Interviewer: The target is an HTH domain-containing protein from Chloroflexota, possibly just one domain of it. The site comprises strands, loops and nearby helices, including the arginine-rich C-terminal end.

Target sequence: MFGNKQRKQERLQEIAEVLQQHEAISQAALARQLQMNRATLHKDLADLEKAGILLAEDDAGRLSLFSWRRRR

Starting nanobody: QVQLQESGGGTVQPGGSLKLSCSAAPELVSIIEKMGWFRQAPGQEREFVAGIYVKRGMKYYADSVKGRFTISRDNAMNAVYLQMNSVKAEDTAVYYCAAEVLRTIRGVREWYDYWGQGTQVTVSS

A model of the two together, with the target as the first chain:
């Protein structure tokens, strides 16, 4: 069981690293850069939010990381 | 010297709408990374409501306001707005505009927060 959790955690970390490299990236472009299925990426983005990695979105639906020191 | 100034607060009925505005002093505009809204109800800690990276237009909302509130900016990027729709009693609070900037002073890069004075929103049942 450790290997499956480790692979998912590595994938989530990889997604976060790509998001950090972009001021804005579409979900389609993100999936292409990660060589990921769009449906798998959609699920993984939800898991990032659950892990506290917040995603900002523009009017075109492009993504970036979001942070603010006093969110809580 | 006023750096951020809110306006638009007032009393609104449940289910109603209200639009808040916040203007940034001209000298602050070029160094702002993001602007946003926080709120504080009596006896509670200040909580984040919505934020926007001003130049990029990337937006984020607290879960409690998603689908009801919309943050936006003007074309000159010196003001942000909070459109509050379908308001609820729990939205009653003082709303504060905030701006976060990254400044370099004596070679040190530091994040700085600027805050408005606050504007009261009261949802009257």
């Amino acid at each position: 069981m450790f290997g499956n959790k480790q692979r998912k955690q590595e994938r989530l970390q990889e997604i976060a690293e790509v998001l950090q490299q972009h001021e804005a990236i579409s979900q389609a472009a993100l999936a292409r850069q990660l060589q990921m299925n769009r449906a798998t990426l959609h699920k993984d983005l939800a898991d990032l939010e659950k892990a506290g990695i917040l995603l900002a979105e523009d009017d075109a639906g492009r993504l970036s990381l979001f942070s603010w020191r006093r969110r809580r | 010297q006023v750096q951020l100034q809110e306006s638009g607060g007032g009393t609104v009925q449940p289910g109603g709408s209200l639009k808040l505005s916040c203007s940034a002093a001209p000298e602050l505009v070029s160094i702002i990374e993001k602007m946003g809204w926080f709120r504080q109800a009596p006896g509670q800690e200040r909580e984040f409501v919505a934020g926007i990276y001003v130049k990029r237009g990337m937006k984020y909302y607290a879960d409690s306001v998603k689908g009801r509130f919309t943050i936006s900016r003007d074309n000159a990027m010196n003001a942000v707005y909070l459109q509050m729709n379908s308001v609820k009693a729990e939205d009653t609070a003082v709303y504060y505009c905030a701006a976060e900037v990254l400044r370099t002073i004596r070679g040190v890069r530091e994040w700085y927060d600027y805050w408005g004075q606050g504007t009261q929103v009261t949802v009257s049942s």

How should we read the results?

Designer: Every structure and binding outcome is a prediction, with no measurement behind it. Numbering runs sequentially along each chain, and changes are always to the nanobody.

Interviewer: What about phenylalanine in place of Tyr60 and glycine in place of Glu100?

Designer: Tyr60 in CDR2 rests against target Leu54 and Phe66; Glu100 in CDR3 touches target Trp68 and salt-bridges Arg69. Predicted affinity falls sharply, with no reliable pose. Losing the hydroxyl, the charge or both may be responsible.

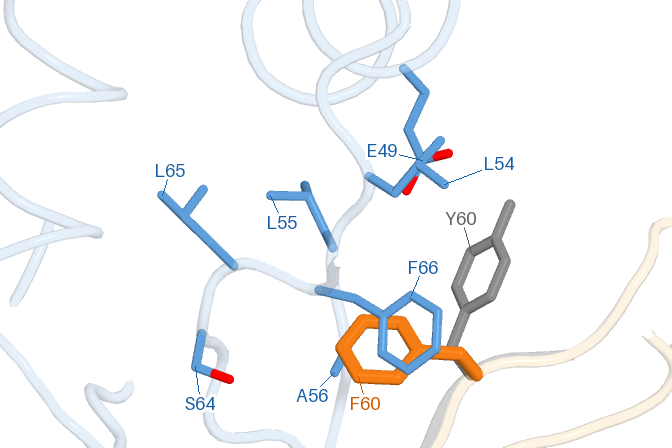
Phenylalanine (orange) in place of Tyr60 (gray), overlaid on the earlier pose near target Leu54 and Phe66 (blue). Each close-up shows one of several predicted models, with close polar atoms joined by dashes; a bond that most other predictions lack is treated as absent in the text.

Interviewer: Alanine in place of Met58, and valine in place of Trp111?

Designer: Met58 in CDR2 contacts target Ala24, Ala56 through Asp58, Leu63 and Ser64; Trp111 in CDR3 leans on target Arg69. Computed binding goes up, making this the working design. Ala58 still meets target Ala56 through Asp58, while Val111 grazes Arg69. Binder Glu100 loses its salt bridge, but Tyr53 gains a hydrogen bond to target Leu65's backbone. Smaller side chains may let CDR2 settle closer.

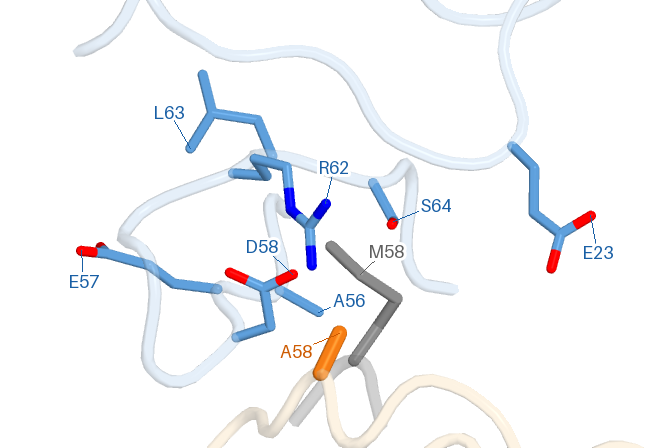
Alanine in place of Met58, near target Ala56, Glu57 and Asp58.

Interviewer: Isoleucine in place of Lys34, with phenylalanine in place of Tyr53?

Designer: Lys34 in CDR1 touches target Phe66 and Trp68 and hydrogen-bonds to Ser67's backbone. Tyr53, besides its hydrogen bond, contacts target Ala56, Leu65 and Phe66. Predicted binding is much weaker, and placement is uncertain. Neither new side chain can hydrogen-bond, which may matter.

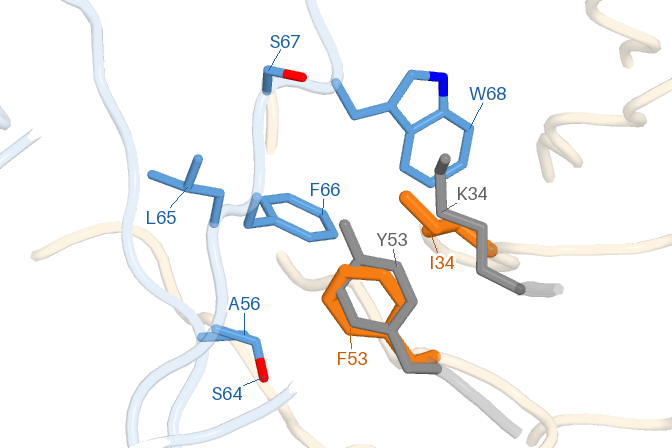
Phenylalanine in place of Tyr53 and isoleucine in place of Lys34, near target Leu65 through Trp68.

Interviewer: Suppose isoleucine in place of Lys34 comes with isoleucine in place of Thr104?

Designer: Lys34 has those same contacts; Thr104 in CDR3 has no lasting ones. The modelled interface deteriorates. Ile34 keeps only target Trp68, and Ile104 stays unengaged. Binder Phe48 gains target Trp68 and binder Tyr60 hydrogen-bonds to target Glu49, apparently without compensating.

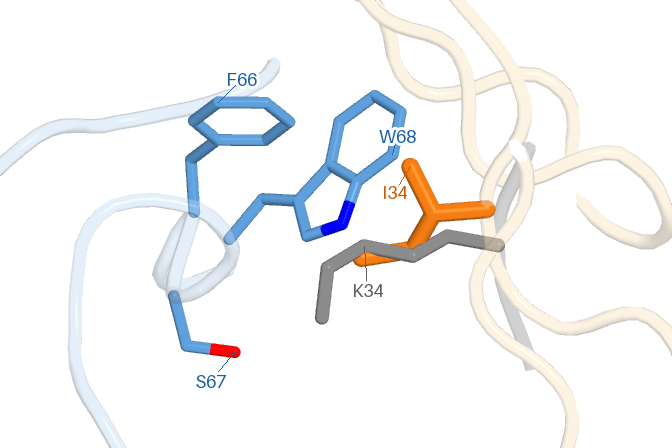
Isoleucine in place of Lys34, near target Phe66, Ser67 and Trp68.

Interviewer: Alanine in place of Gly36, and proline in place of Tyr114?

Designer: Gly36 in CDR1 just brushes target Trp68; Tyr114 in CDR3 makes no consistent contact. Computed binding goes down. Ala36 presses against Trp68, Pro114 remains unengaged, and binder Arg56 loses its hydrogen bond to target Glu23's backbone. Either change might shift the nanobody's seating.

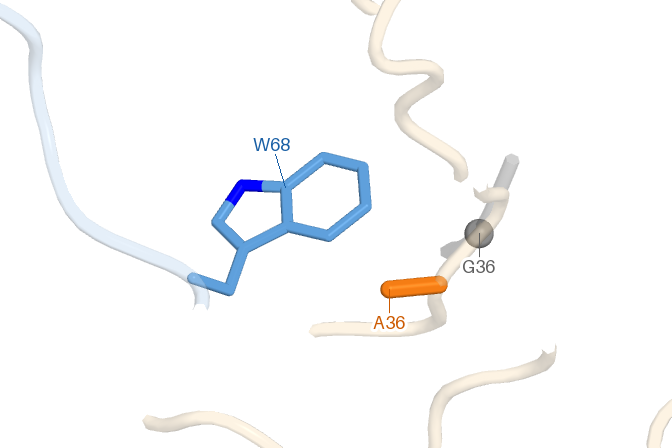
Alanine in place of Gly36, beside target Trp68.

Interviewer: How about tryptophan in place of Gly36, histidine in place of Ala58 and asparagine in place of Lys59?

Designer: Gly36 borders target Trp68, Ala58 meets the target's Ala56 strand, and Lys59 in CDR2 pairs backbones with target Glu57. Predicted affinity falls steeply. No convincing pose emerges, perhaps because the larger rings crowd the interface.

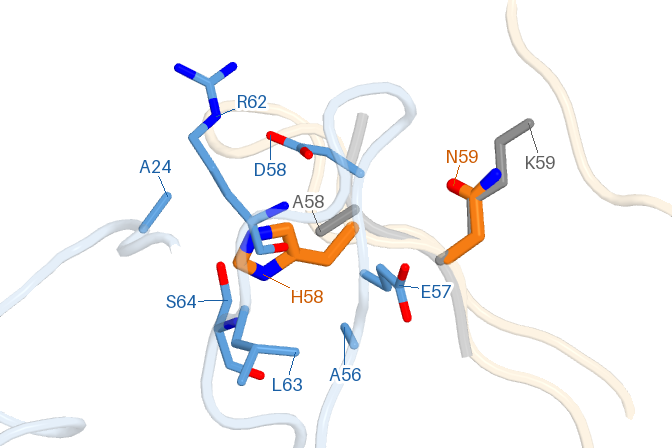
Histidine in place of Ala58 and asparagine in place of Lys59, overlaid on the earlier pose near target Glu57.

Interviewer: Arginine in place of Tyr53, tyrosine in place of Arg56 and leucine in place of Tyr114?

Designer: Tyr53 holds target Leu65's backbone, Arg56 in CDR2 bonds to target Glu23 and Ser64, and Tyr114 lacks a steady partner. This mutant's predicted binding is far weaker, with no dependable pose. Disrupting CDR2's polar contacts is a plausible cause.

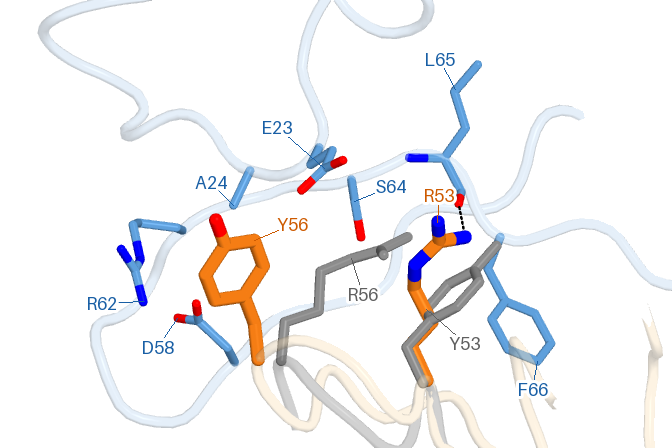
Arginine in place of Tyr53 and tyrosine in place of Arg56, near target Glu23 and Leu65.

Interviewer: Serine in place of Gly36, plus valine in place of Ala58?

Designer: The old residues adjoin target Trp68 and the Ala56 strand, respectively. Computed binding goes down a long way, leaving the pose unresolved. Even modest extra bulk may fit poorly at one or both positions.

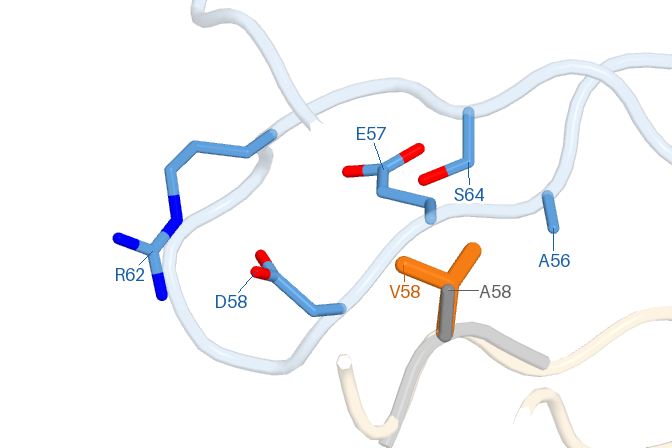
Valine in place of Ala58, overlaid on the earlier pose near target Ala56 through Asp58.

Interviewer: Isoleucine in place of Tyr60, and asparagine in place of Tyr114?

Designer: Tyr60 covers target Leu54, Ala56 and Phe66; Tyr114 has no regular contact. The modelled interface deteriorates greatly. Yet Ile60 keeps those partners and adds target Leu55, while Asn114 stays unengaged. The contacts don't explain this result.

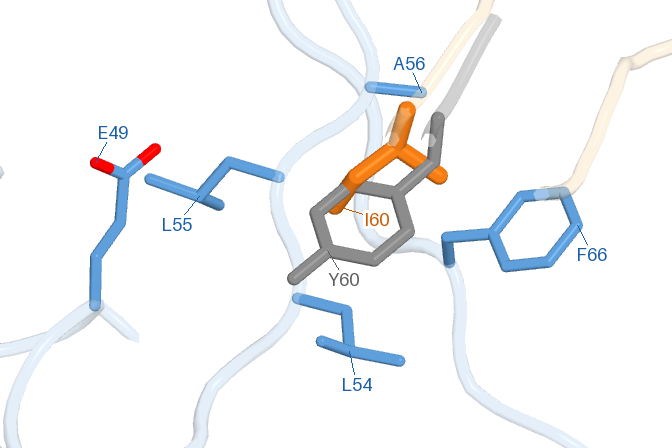
Isoleucine in place of Tyr60, near target Leu54 and Phe66.

Interviewer: Arginine in place of Lys55, isoleucine in place of Arg56 and tyrosine in place of Val111?

Designer: Lys55 in CDR2 has no stable partner, Arg56 salt-bridges target Glu23, and Val111 skims target Arg69. Predicted affinity rises, and this becomes the working design. Arg55 takes over the salt bridge, Ile56 lies against Glu23, and Tyr111 makes no lasting contact. Dividing charge pairing and packing between neighbours may suit that glutamate.

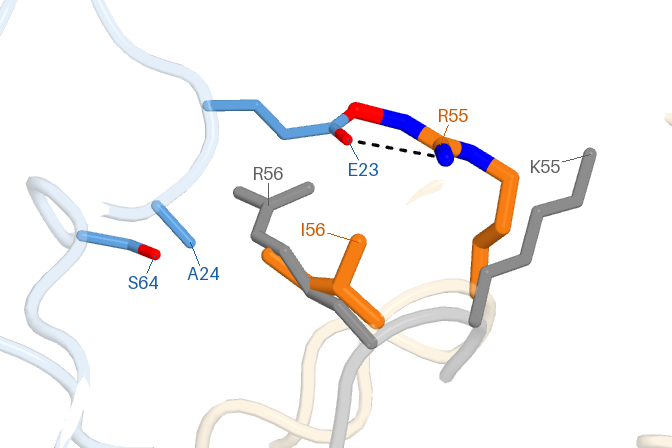
Isoleucine in place of Arg56 and arginine in place of Lys55, near target Glu23.

Interviewer: What about methionine in place of Ala58 and tryptophan in place of Tyr111?

Designer: Ala58 now touches target Ala56 and Asp58; Tyr111 is unengaged. Computed binding goes down sharply, although Met58 reaches target Leu63 and Ser64 again and Trp111 regains Arg69. Binder Tyr53 loses target Ala56, so the added bulk may displace more useful packing.

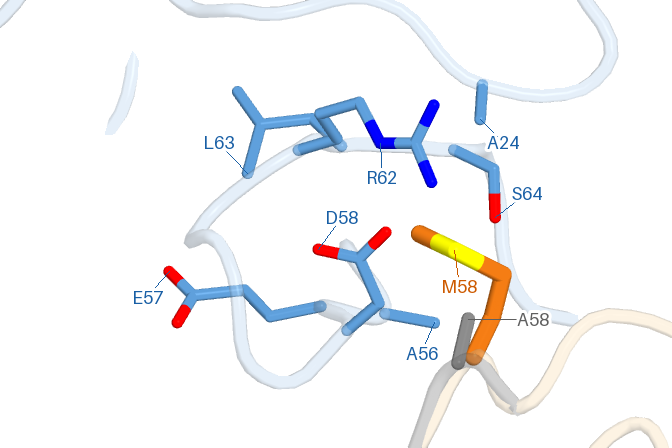
Methionine in place of Ala58, near target Ala56, Leu63 and Ser64.

Interviewer: Histidine in place of Tyr53, with valine in place of Ile56?

Designer: Tyr53 engages target Ala56, Phe66 and Leu65's backbone; Ile56 touches target Glu23. Predicted binding is much weaker, without a trustworthy pose. The shorter side chains may not reach those partners.

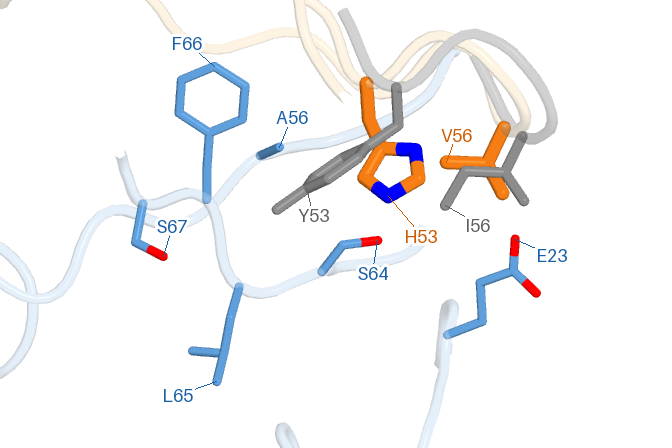
Histidine in place of Tyr53 and valine in place of Ile56, near target Glu23 and Phe66.

Interviewer: Asparagine in place of both Tyr53 and Arg55?

Designer: Tyr53 has those same partners, and Arg55 pairs with target Glu23. Predicted affinity falls heavily, and no clear pose forms. Asparagine offers neither ring nor charge, which probably contributes.

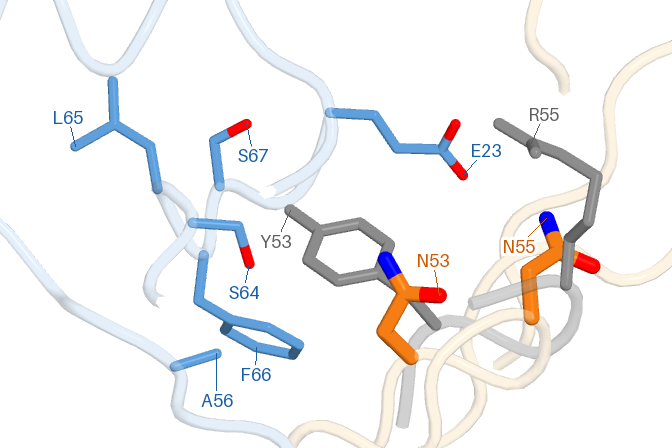
Asparagine in place of Tyr53 and Arg55, near target Glu23 and Leu65.

Interviewer: Leucine in place of Tyr53, lysine in place of Arg55 and methionine in place of Ala58?

Designer: Together, the old residues contact target Glu23, Ala56, Asp58, Leu65 and Phe66. The modelled interface deteriorates severely, with no settled placement. A missing hydrogen bond or renewed crowding could explain it.

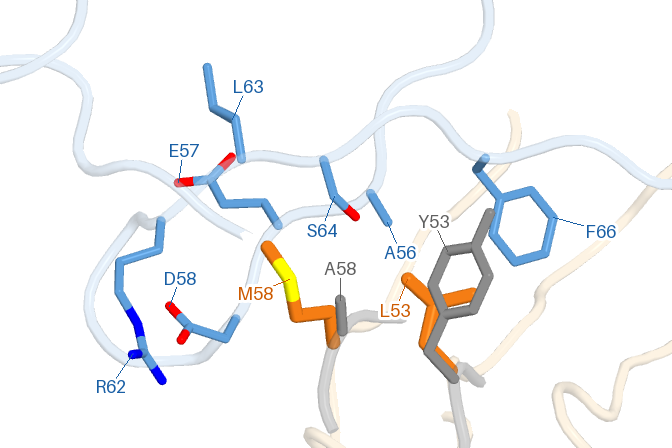
Methionine in place of Ala58 and leucine in place of Tyr53, near target Ala56 and Phe66.

Interviewer: Tyrosine in place of Gly51, and arginine in place of both Gly57 and Tyr60?

Designer: In CDR2, Gly51 grazes target Phe66 and Trp68, Gly57 brushes target Glu57 and Asp58, and Tyr60 covers the target's Leu54 patch. Computed binding goes down drastically, and the pose is uncertain. Bulk at the glycines, or charge on a hydrophobic patch, may be responsible.

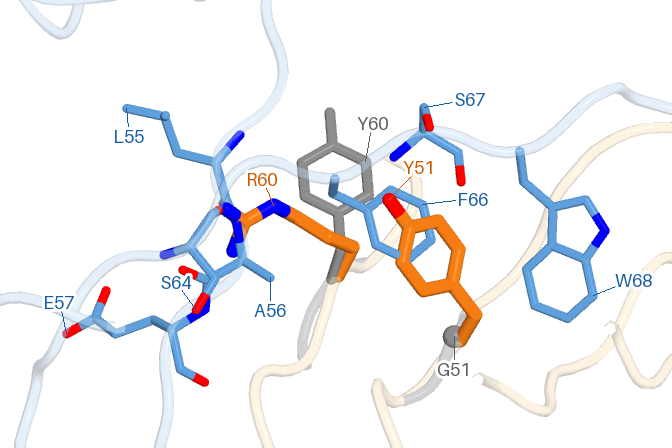
Arginine in place of Tyr60 and tyrosine in place of Gly51, overlaid on the earlier pose near target Phe66 and Trp68.

Interviewer: Leucine in place of Ile32, and isoleucine in place of Lys34?

Designer: Ile32 in CDR1 has no persistent contact; Lys34 engages target Phe66 through Trp68. Predicted binding is stronger, giving a new working design. Leu32 stays unengaged and Ile34 touches Trp68. Framework Phe38 and Phe48 gain target Arg71, and Phe48 also gains Trp68. Since Ile34 appeared in mutants with weaker predicted binding, its effect may depend on the surrounding sequence.

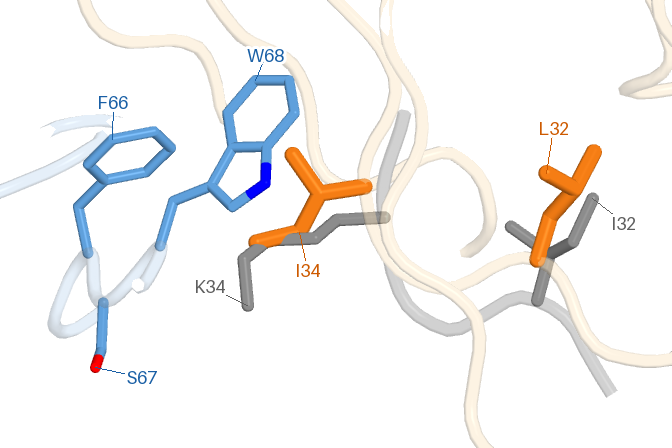
Isoleucine in place of Lys34 and leucine in place of Ile32, with target Phe66 through Trp68.

Interviewer: Which design comes out best overall?

Designer: That one, carrying Leu32, Ile34, Arg55, Ile56, Ala58 and Tyr111. Its predicted binding is far stronger than the starting nanobody's, with moderate confidence in the interface.

Final sequence: QVQLQESGGGTVQPGGSLKLSCSAAPELVSILEIMGWFRQAPGQEREFVAGIYVRIGAKYYADSVKGRFTISRDNAMNAVYLQMNSVKAEDTAVYYCAAEVLRTIRGVREYYDYWGQGTQVTVSS

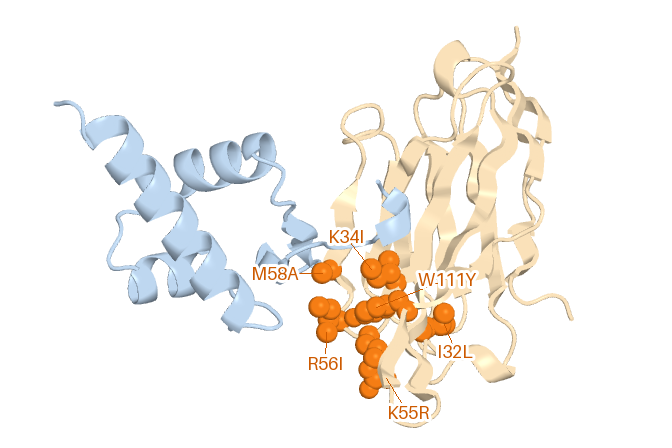
The final complex, with the target pale blue, the binder pale orange and side chains differing from the start as orange spheres.

Interviewer: What does this target want from a binder?

Designer: The predictions favor hydrophobic cover for target Phe66 and Trp68, supplied by binder Ile34, Phe38 and Phe48. They favor tyrosines at binder positions 53 and 60, which combine ring packing with hydrogen bonds: Tyr53 to the target's Leu65 and Ser67 backbone, Tyr60 to target Glu49. Around these, binder Lys59 and Asp113 complement target Asp59 and Arg70. Binder Arg55 with Ile56 appears to suit target Glu23, although that salt bridge is not evident in the final model.

They also favor keeping binder Gly36 and Ala58 small, and avoiding replacement of either tyrosine or the pairing of Met58 with Trp111. Because every mutant combines changes, these individual preferences remain inferences.